Side-chain swaps in an antibody Fv designed against a bacterial DUF433 domain-containing protein

Target, a DUF433 domain-containing protein: MQNLTRITRNPEVMGGKPCIRGMRVTVGTIVGLMASGHSANDILKAYPYLEEADIYEALAYAAWRAEEIEVLLIRA

Starting Fv, with heavy (HC) and light (LC) chains each numbered sequentially: VH: QVQLVQSGAEVKKPGASVKVSCKASGYTDSNEAMHWVRQAPGQGLEWMGYIAAGDDVIKYNEKFRGKATMTSDTSASTAYMELSSLRSDDTAVYYCARSSLLKRALAYWGQGTTVTVSS VL: DIVMTQSPSTLSASVGDRVTITCKASQDISSDVAWYQQKPGKAPKLLISDANNLVSGVPSRFSGSGSGTEFTLTISSLQPDDFATYFCQQDRTSSLTFGQGTKLEIK

The two are predicted to dock like this:
């Protein structure tokens, strides 16, 4: 997994949801649009201040989170 | 369905300023860009810049930096463009336009606002 | 800036003719071209996005093609309603640029 320098989490922006470069566009918004069948190019046309790398980092973040498991703390 | 309704025609003297409004109705996302495009009489289309109000992002075509100022009122779903220090060659029709994720490119256009600068 | 150069500037044609308008980009823009129709006193109307995607509600006699640096708009059989000015536009970059326009006139 790459270092995700474009993904930000600020409690004062979108309630701390992961966003793109401090902006209000969330990772969830990007991933949801892709899941609905929109291409990266579609997204860049509607949000022209985004870059292609932003979209792929949002997808990478989501993929990393999807691999996350909950670890129960068990005392011996 | 998105609809863009612009303010009415303006006649101004050189040196004055003018503020054109563009009210969006229907479902809109304030983070999507609103573009401004001008068309001088008998001429082609010229991109002026965009404002993405939800993210406070503004990008100007460098030709219009200092001439045009784009702002917005997200509570009123309205974008504004102010032209300062008007000259006769600022006479044009000014359009707001935006894309749609369904149609891509500039699918929605306002009706245009004619600004006439004459002495 | 990406320069979009349209040809011809003016095209005279008759109803029923097949016409082609060409747009050249100053650099490779993949398929990131839109085509617009504009009638006097009206806002531009989007006809085609992404070089060849016909917008819903646009008559099928309109088609687009091309990739890289050269793009065409074709009207297969002109109708009276098609006499207008046509613009290409690149949206490869966030700094949009339009071609200078092609005025399609009745012969």
């Amino acid at each position: 997994m790459q270092n995700l320098t474009r993904i930000t989490r600020n409690p004062e922006v979108m309630g701390g949801k992961p966003c793109i470069r401090g902006m209000r566009v969330t990772v969830g918004t990007i991933v949801g649009l892709m899941a609905s069948g929109h291409s990266a190019n579609d997204i860049l046309k509607a949000y022209p201040y985004l870059e292609e790398a932003d979209i792929y980092e949002a997808l990478a973040y989501a993929a990393w989170r999807a691999e996350e498991i909950e670890v129960l703390l068990i005392r011996a | 369905q998105v609809q863009l309704v612009q303010s009415g025609a303006e006649v101004k003297k050189p040196g004055a300023s003018v503020k054109v409004s563009c009210k969006a109705s229907g479902y809109t996302d304030s983070n999507e860009a609103m573009h401004w495009v001008r068309q001088a009489p008998g001429q082609g289309l010229e991109w002026m810049g965009y404002i993405a109000a939800g993210d406070d992002v503004i990008k100007y075509n460098e030709k219009f930096r200092g001439k045009a100022t784009m702002t917005s009122d997200t509570s009123a779903s309205t974008a504004y463009m102010e032209l300062s220090s008007l000259r006769s060659d600022d006479t044009a029709v000014y359009y707001c336009a935006r894309s749609s994720l369904l149609k891509r490119a500039l699918a929605y256009w306002g009706q245009g606002t004619t600004v006439t600068v004459s002495s | 800036d990406i320069v979009m150069t349209q040809s011809p500037s003016t095209l005279s044609a008759s109803v029923g003719d097949r016409v082609t308008i060409t747009c050249k980009a100053s650099q490779d823009i993949s398929s990131d071209v839109a085509w617009y129709q504009q009638k006097p006193g009206k806002a531009p109307k989007l006809l085609i996005s992404d070089a060849n995607n016909l917008v819903s509600g646009v008559p099928s006699r309109f088609s687009g093609s091309g990739s890289g640096t050269e793009f065409t708009l074709t009207i297969s059989s002109l109708q009276p309603d098609d006499f207008a000015t046509y613009f290409c536009q690149q949206d490869r970059t966030s700094s949009l640029t339009f071609g200078q326009g092609t005025k399609l006139e009745i012969k």

All structures are computer models, and every effect on binding is predicted from them rather than measured.

Round 1 combines HC p.Glu32Met in CDR-H1 with HC p.Val57Ile in CDR-H2, yielding a binder predicted to grip the target far more firmly than the starting design. Met32 lies against target Ala46 and Tyr47, as the glutamate does, but plausibly avoids burying a charge there. Ile57 retains valine's contact with target Tyr49, while nearby HC Asp55 loses its packing and hydrogen bond with that ring. This round does not separate the two swaps, and both enter the parent sequence.

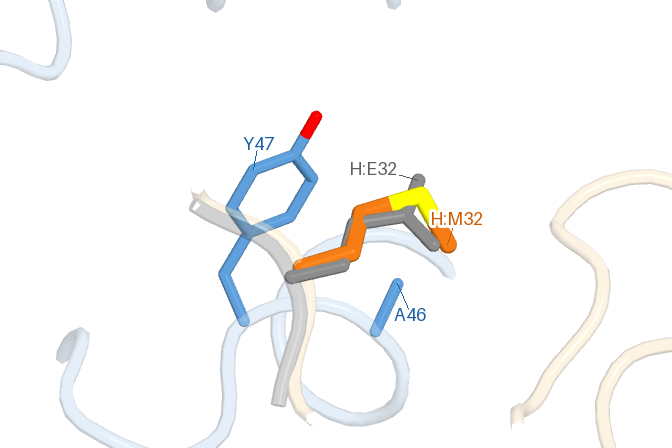
HC p.Glu32Met beside target Ala46 and Tyr47, with the old side chain gray, the new one orange and target residues blue. Dashes in these pictures mark polar contacts in a single prediction; the text follows the consensus of the predictions, so the two can differ.

Round 2 pairs HC p.Asp55Tyr in CDR-H2 with HC p.Leu101Phe in CDR-H3, and the prediction is a large setback. In the parent sequence, Asp55 touches target Met23 and Arg24 and hydrogen-bonds to the Arg24 backbone, while Leu101 nestles among target Leu33, His38, Asp42 and Ala46. The variant cannot be placed reliably on the target, so crowding by the new rings is only a possible explanation. Neither swap is kept.

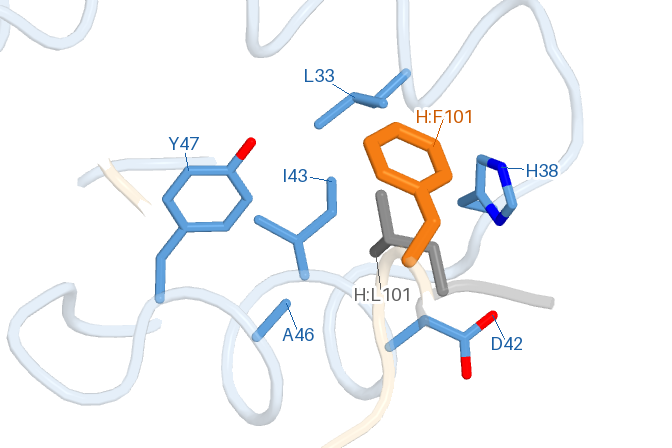
HC p.Leu101Phe, laid onto the earlier design's pose, with target Leu33, His38, Asp42, Ile43, Ala46 and Tyr47.

In the round 3 variant, HC p.Asn31Ser in CDR-H1, predicted recognition of the target is poorer than in the parent sequence. Serine preserves the contact with target Tyr47 and the backbone hydrogen bond to Tyr49 but no longer reaches Val25. The shorter side chain may leave this patch underfilled, and Asn31 stays.

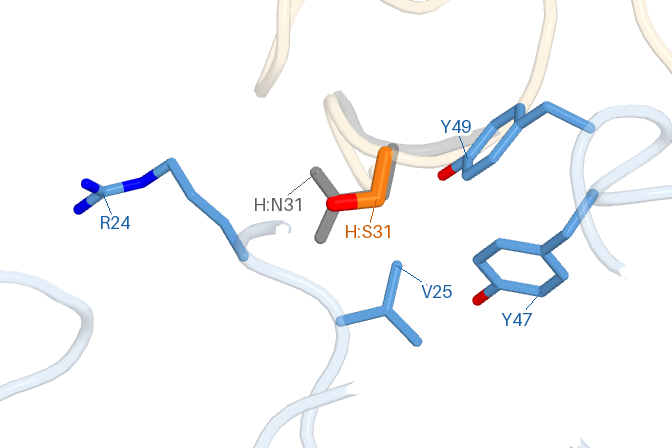
HC p.Asn31Ser with target Arg24, Val25, Tyr47 and Tyr49.

In round 4, HC p.Asn31Val yields a binder expected to hold the target less firmly than the parent sequence does. Valine keeps asparagine's contacts with target Val25, Tyr47 and Tyr49 and adds Arg24, but HC Asp29 stops packing against Tyr47. Branching close to the backbone may disturb the loop enough to outweigh the added contact. The swap is dropped.

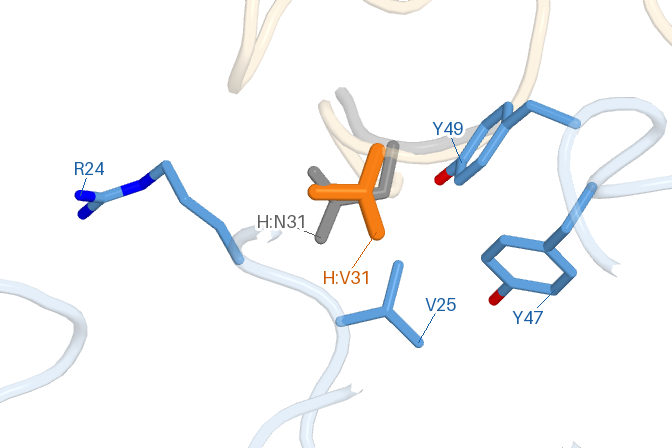
HC p.Asn31Val with target Arg24, Val25, Tyr47 and Tyr49.

For round 5, HC p.Asp55Glu with HC p.Ile57Asp, the computed result is a major setback. No dependable model of the complex shows what becomes of Asp55's contacts with target Met23 and Arg24, or of Ile57's with Tyr49. A carboxylate at position 57 would replace a hydrophobic partner of that ring and sit near another acid at position 55, both plausible costs. The parent sequence is unchanged.

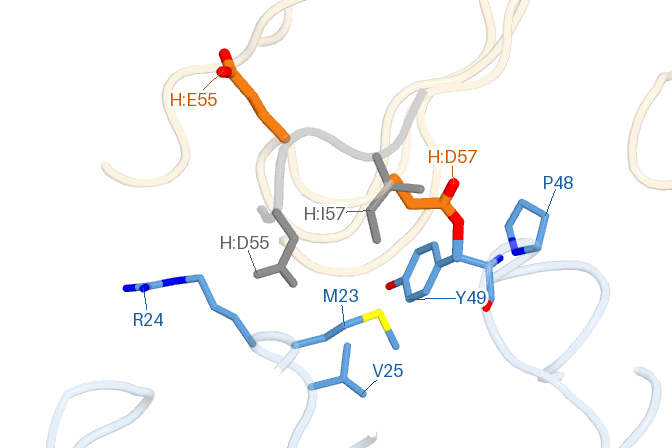
HC p.Asp55Glu and HC p.Ile57Asp with target Met23, Arg24, Val25, Pro48 and Tyr49.

In the round 6 variant, carrying HC p.Met32Phe and HC p.Leu101Phe, modelled recognition is far poorer than in the parent sequence. Met32 and Leu101 both touch target Ala46, and rigid rings may not fit around it, although the variant's binding geometry is too uncertain to confirm this. Both swaps are discarded. Phe101 also appears in round 2, which makes it suspect, but neither round isolates it.

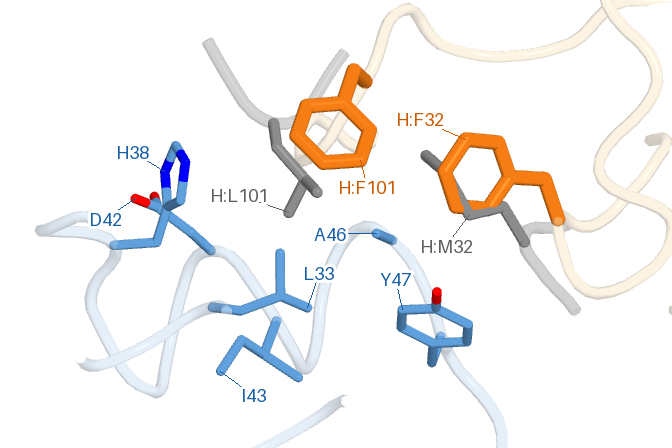
HC p.Leu101Phe and HC p.Met32Phe with target Leu33, His38, Asp42, Ile43, Ala46 and Tyr47.

Round 7, the reversion HC p.Ile57Val, gives a binder with a weaker predicted grip than the parent sequence. Either residue touches target Tyr49. Farther away, LC Asp32 loses its hydrogen bond to target Asn41, and LC Asp50 no longer lies near the like charge of target Asp42. These mixed changes offer no clear explanation, but the comparison indicates that isoleucine contributes to the round 1 gain. Ile57 is retained.

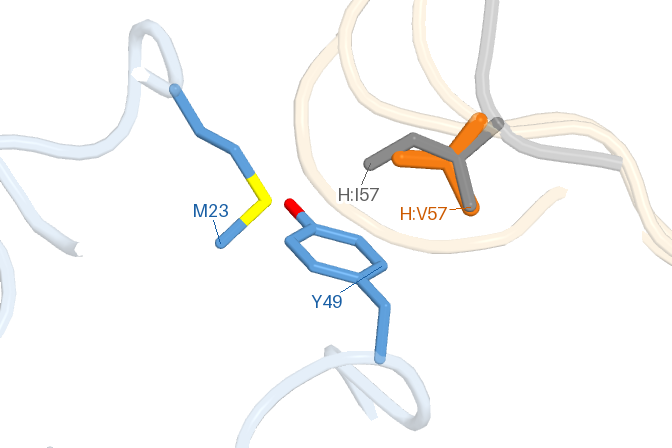
HC p.Ile57Val with target Met23 and Tyr49.

Round 8 tests HC p.Asp55Tyr alone and amounts to a large predicted setback. Whereas aspartate fits against target Met23 and Arg24 and bonds to the Arg24 backbone, the tyrosine variant has no trustworthy placement. The ring may be too bulky for this target loop. The swap is rejected, and since it could account for round 2 by itself, the case against Phe101 weakens.

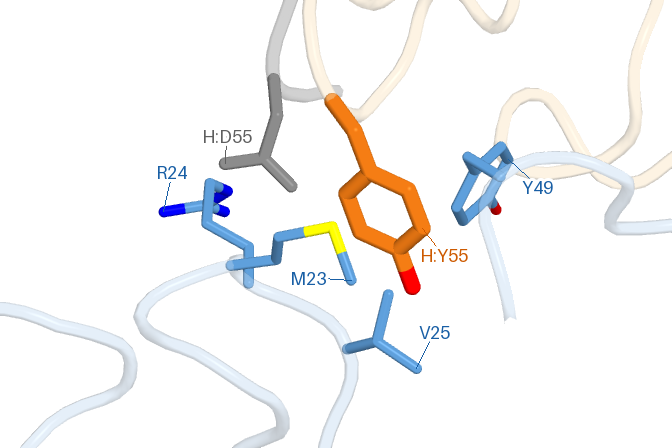
HC p.Asp55Tyr with target Met23, Arg24, Val25 and Tyr49.

With HC p.Asp55Ile and the CDR-H3 swap HC p.Arg104Phe in round 9, computed recognition falls far below that of the parent sequence. Ile55 touches target Arg24 and Tyr49 but gives up Met23 and the backbone hydrogen bond. Phe104 spreads across target His38, Asp42, Lys45 and Ala46 but cannot replace arginine's salt bridge to Asp42. HC Leu101 also loses target Leu33 and His38, and HC Asn31 loses Val25. The new packing apparently fails to repay these losses, and neither swap is carried forward.

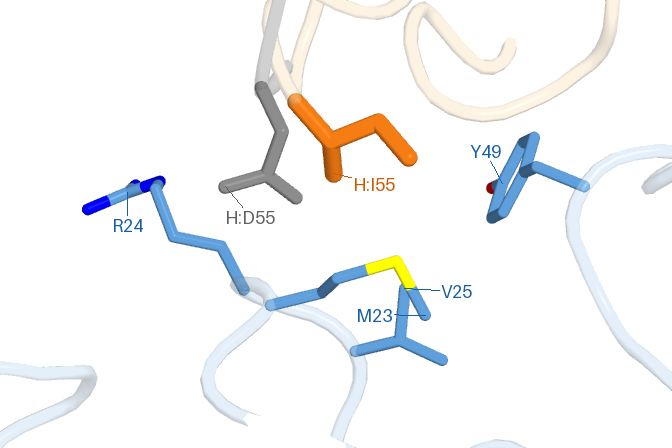
HC p.Asp55Ile with target Met23, Arg24, Val25 and Tyr49.

In round 10, HC p.Ser99Tyr in CDR-H3 yields a binder predicted to grip far more firmly than the parent sequence. Serine only grazes target Lys45 and Ala46, whereas tyrosine rests against both and hydrogen-bonds to Asp42. Elsewhere, HC Asn31 gains contact with target Arg24, and LC Asp50 loses both its salt bridge to Lys45 and its unfavorable proximity to Asp42. Filling the space beside the target helix is a likely source of the gain. Tyr99 joins the parent sequence.

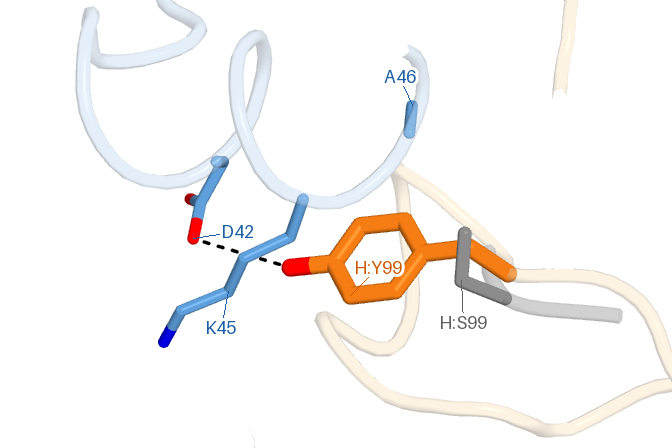
HC p.Ser99Tyr with target Asp42, Lys45 and Ala46.

For round 11, HC p.Asp55Glu, the prediction is a roughly neutral change from the new parent sequence. Glutamate keeps aspartate's interactions, extends to target Val25 and Tyr49, and adds a hydrogen bond to the Val25 backbone. Possibly offsetting this, HC Asn31 loses target Arg24 and HC Ile57 loses a contact it makes with Met23 in this parent. Asp55 stays. The result points toward Asp57 as the liability in round 5, although that variant lacks Tyr99.

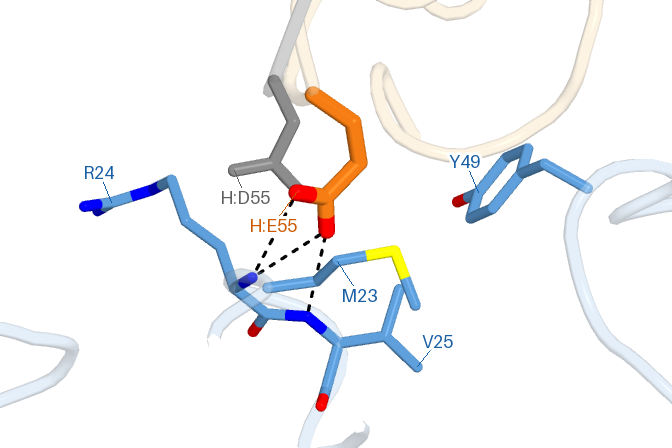
HC p.Asp55Glu with target Met23, Arg24, Val25 and Tyr49.

In the round 12 variant, with HC p.Ala33Lys in CDR-H1 and LC p.Asp32Lys in CDR-L1, recognition is expected to be far poorer than in the parent sequence. HC Ala33 sits against target Pro48 and shares a main-chain hydrogen bond with Ala46, probably leaving little room for lysine. LC Asp32 hydrogen-bonds to target Asn41 and forms a salt bridge with Lys45, which a lysine would tend to repel. The variant gives no reliable bound structure, so either swap or both could be responsible. Both are dropped.

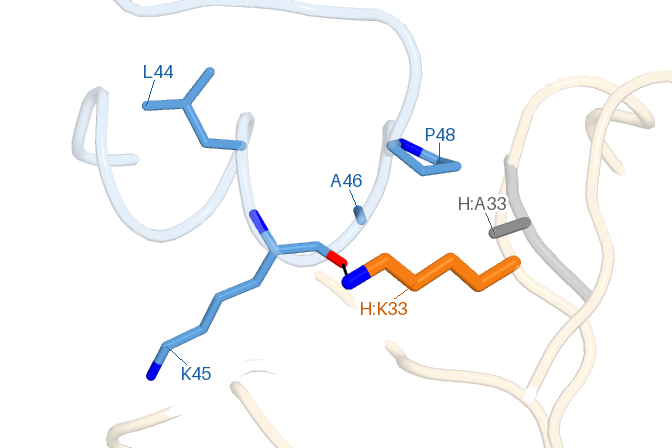
HC p.Ala33Lys with target Leu44, Lys45, Ala46 and Pro48.

In round 13, HC p.Tyr99Leu produces a binder modelled to hold the target about as firmly as the parent sequence does. Leucine still covers target Lys45 and Ala46 but has no hydrogen bond to Asp42, suggesting that the bond is dispensable. LC Asp50 regains both its Lys45 salt bridge and its closeness to Asp42, while HC Asn31 loses target Arg24 and HC Leu101 loses His38. Tyr99 is kept.

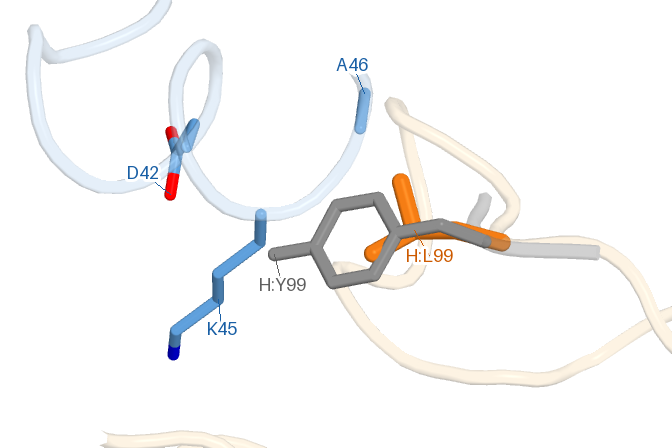
HC p.Tyr99Leu with target Asp42, Lys45 and Ala46.

Round 14, HC p.Tyr99His, is computed to be an essentially neutral change. Histidine likewise contacts target Lys45 and Ala46 without bonding to Asp42. The salt bridge from LC Asp50 to Lys45 returns, while HC Asn31 parts from target Arg24, and HC Leu101 from His38 and Asp42. Reaching the helix seems to matter more here than the exact chemistry. The parent sequence stands.

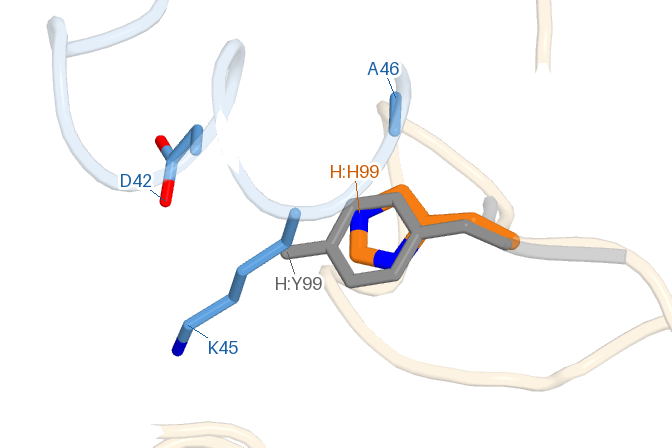
HC p.Tyr99His with target Asp42, Lys45 and Ala46.

In the round 15 variant, HC p.Asp55Ile with HC p.Tyr99Phe, predicted recognition about equals that of the parent sequence. Ile55 keeps target Arg24 and trades Met23 and the backbone hydrogen bond for Val25 and Tyr49. Phe99 lies against target Asp42, Lys45 and Ala46 without tyrosine's hydrogen bond. HC Asn31 loses Arg24 and Val25, and HC Ile57 loses Met23. Neither swap is adopted. Tolerance of Ile55 here casts suspicion on Phe104 in round 9, though the backgrounds differ.

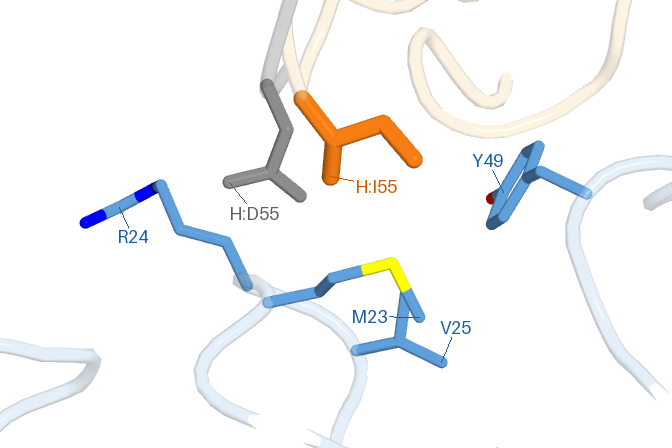
HC p.Asp55Ile with target Met23, Arg24, Val25 and Tyr49.

In round 16, HC p.Asn31Tyr yields a binder whose expected grip roughly matches that of the parent sequence. Tyrosine retains target Arg24 and the backbone hydrogen bond to Tyr49, but leaves Val25 and Tyr47 for Met14, while HC Asp55 loses target Met23. The new contact may compensate for those given up. Asn31 remains.

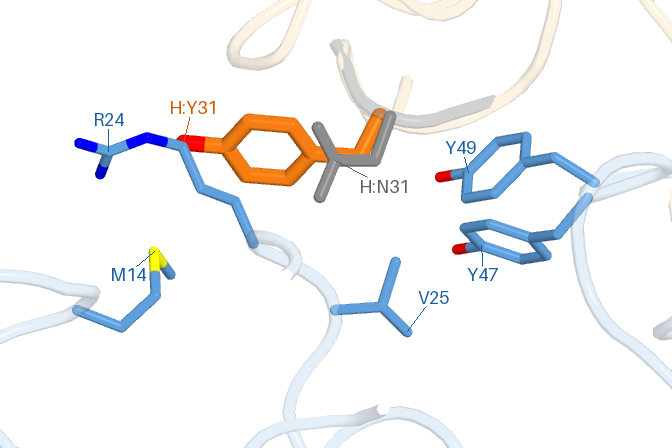
HC p.Asn31Tyr with target Met14, Arg24, Val25, Tyr47 and Tyr49.

The best design overall is the parent sequence from round 10. It carries HC p.Glu32Met, p.Val57Ile and p.Ser99Tyr and is predicted to bind far better than the starting Fv, with a confidently modelled interface.

Final sequence: VH: QVQLVQSGAEVKKPGASVKVSCKASGYTDSNMAMHWVRQAPGQGLEWMGYIAAGDDIIKYNEKFRGKATMTSDTSASTAYMELSSLRSDDTAVYYCARYSLLKRALAYWGQGTTVTVSS VL: DIVMTQSPSTLSASVGDRVTITCKASQDISSDVAWYQQKPGKAPKLLISDANNLVSGVPSRFSGSGSGTEFTLTISSLQPDDFATYFCQQDRTSSLTFGQGTKLEIK

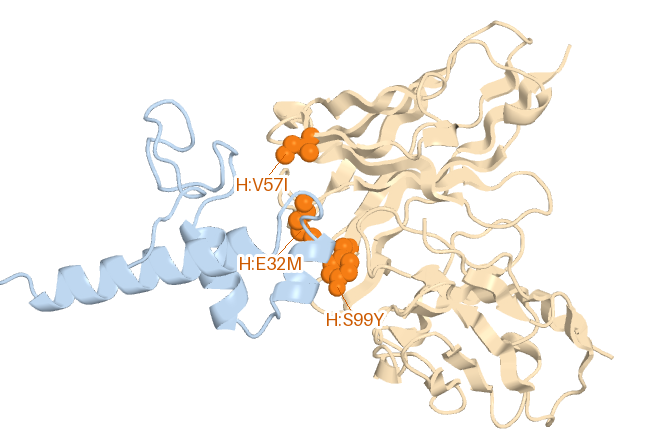
The whole final complex, with the target pale blue, the binder pale orange and side chains that differ from the start as orange spheres.

Taken together, the predictions favor a binder that covers target Lys45 through Tyr49 with well-fitting, largely uncharged side chains and pairs the nearby charges. HC position 99 needs more reach than serine, with tyrosine, leucine, histidine and, in a double swap, phenylalanine all faring similarly. HC position 57 prefers isoleucine to valine beside target Tyr49. Methionine at HC position 32 is compatible with target Ala46 and Tyr47, though its own contribution is never isolated. HC position 31 does better with asparagine than with serine or valine and tolerates tyrosine, while HC position 55 accepts aspartate, glutamate or, alongside Phe99, isoleucine.

The favored models also keep small HC Ala33 against target Ala46 and Pro48, aliphatic HC Leu101 near target Leu33, basic HC Arg104 opposite target Asp42, and acidic LC Asp32 and Asp91 around target Lys45. Tyrosine at HC position 55 is the clearest thing to avoid. On the weaker evidence of paired swaps, the predictions also disfavor an acid at HC position 57, phenylalanine at HC positions 32, 101 or 104, and lysine at HC position 33 or LC position 32.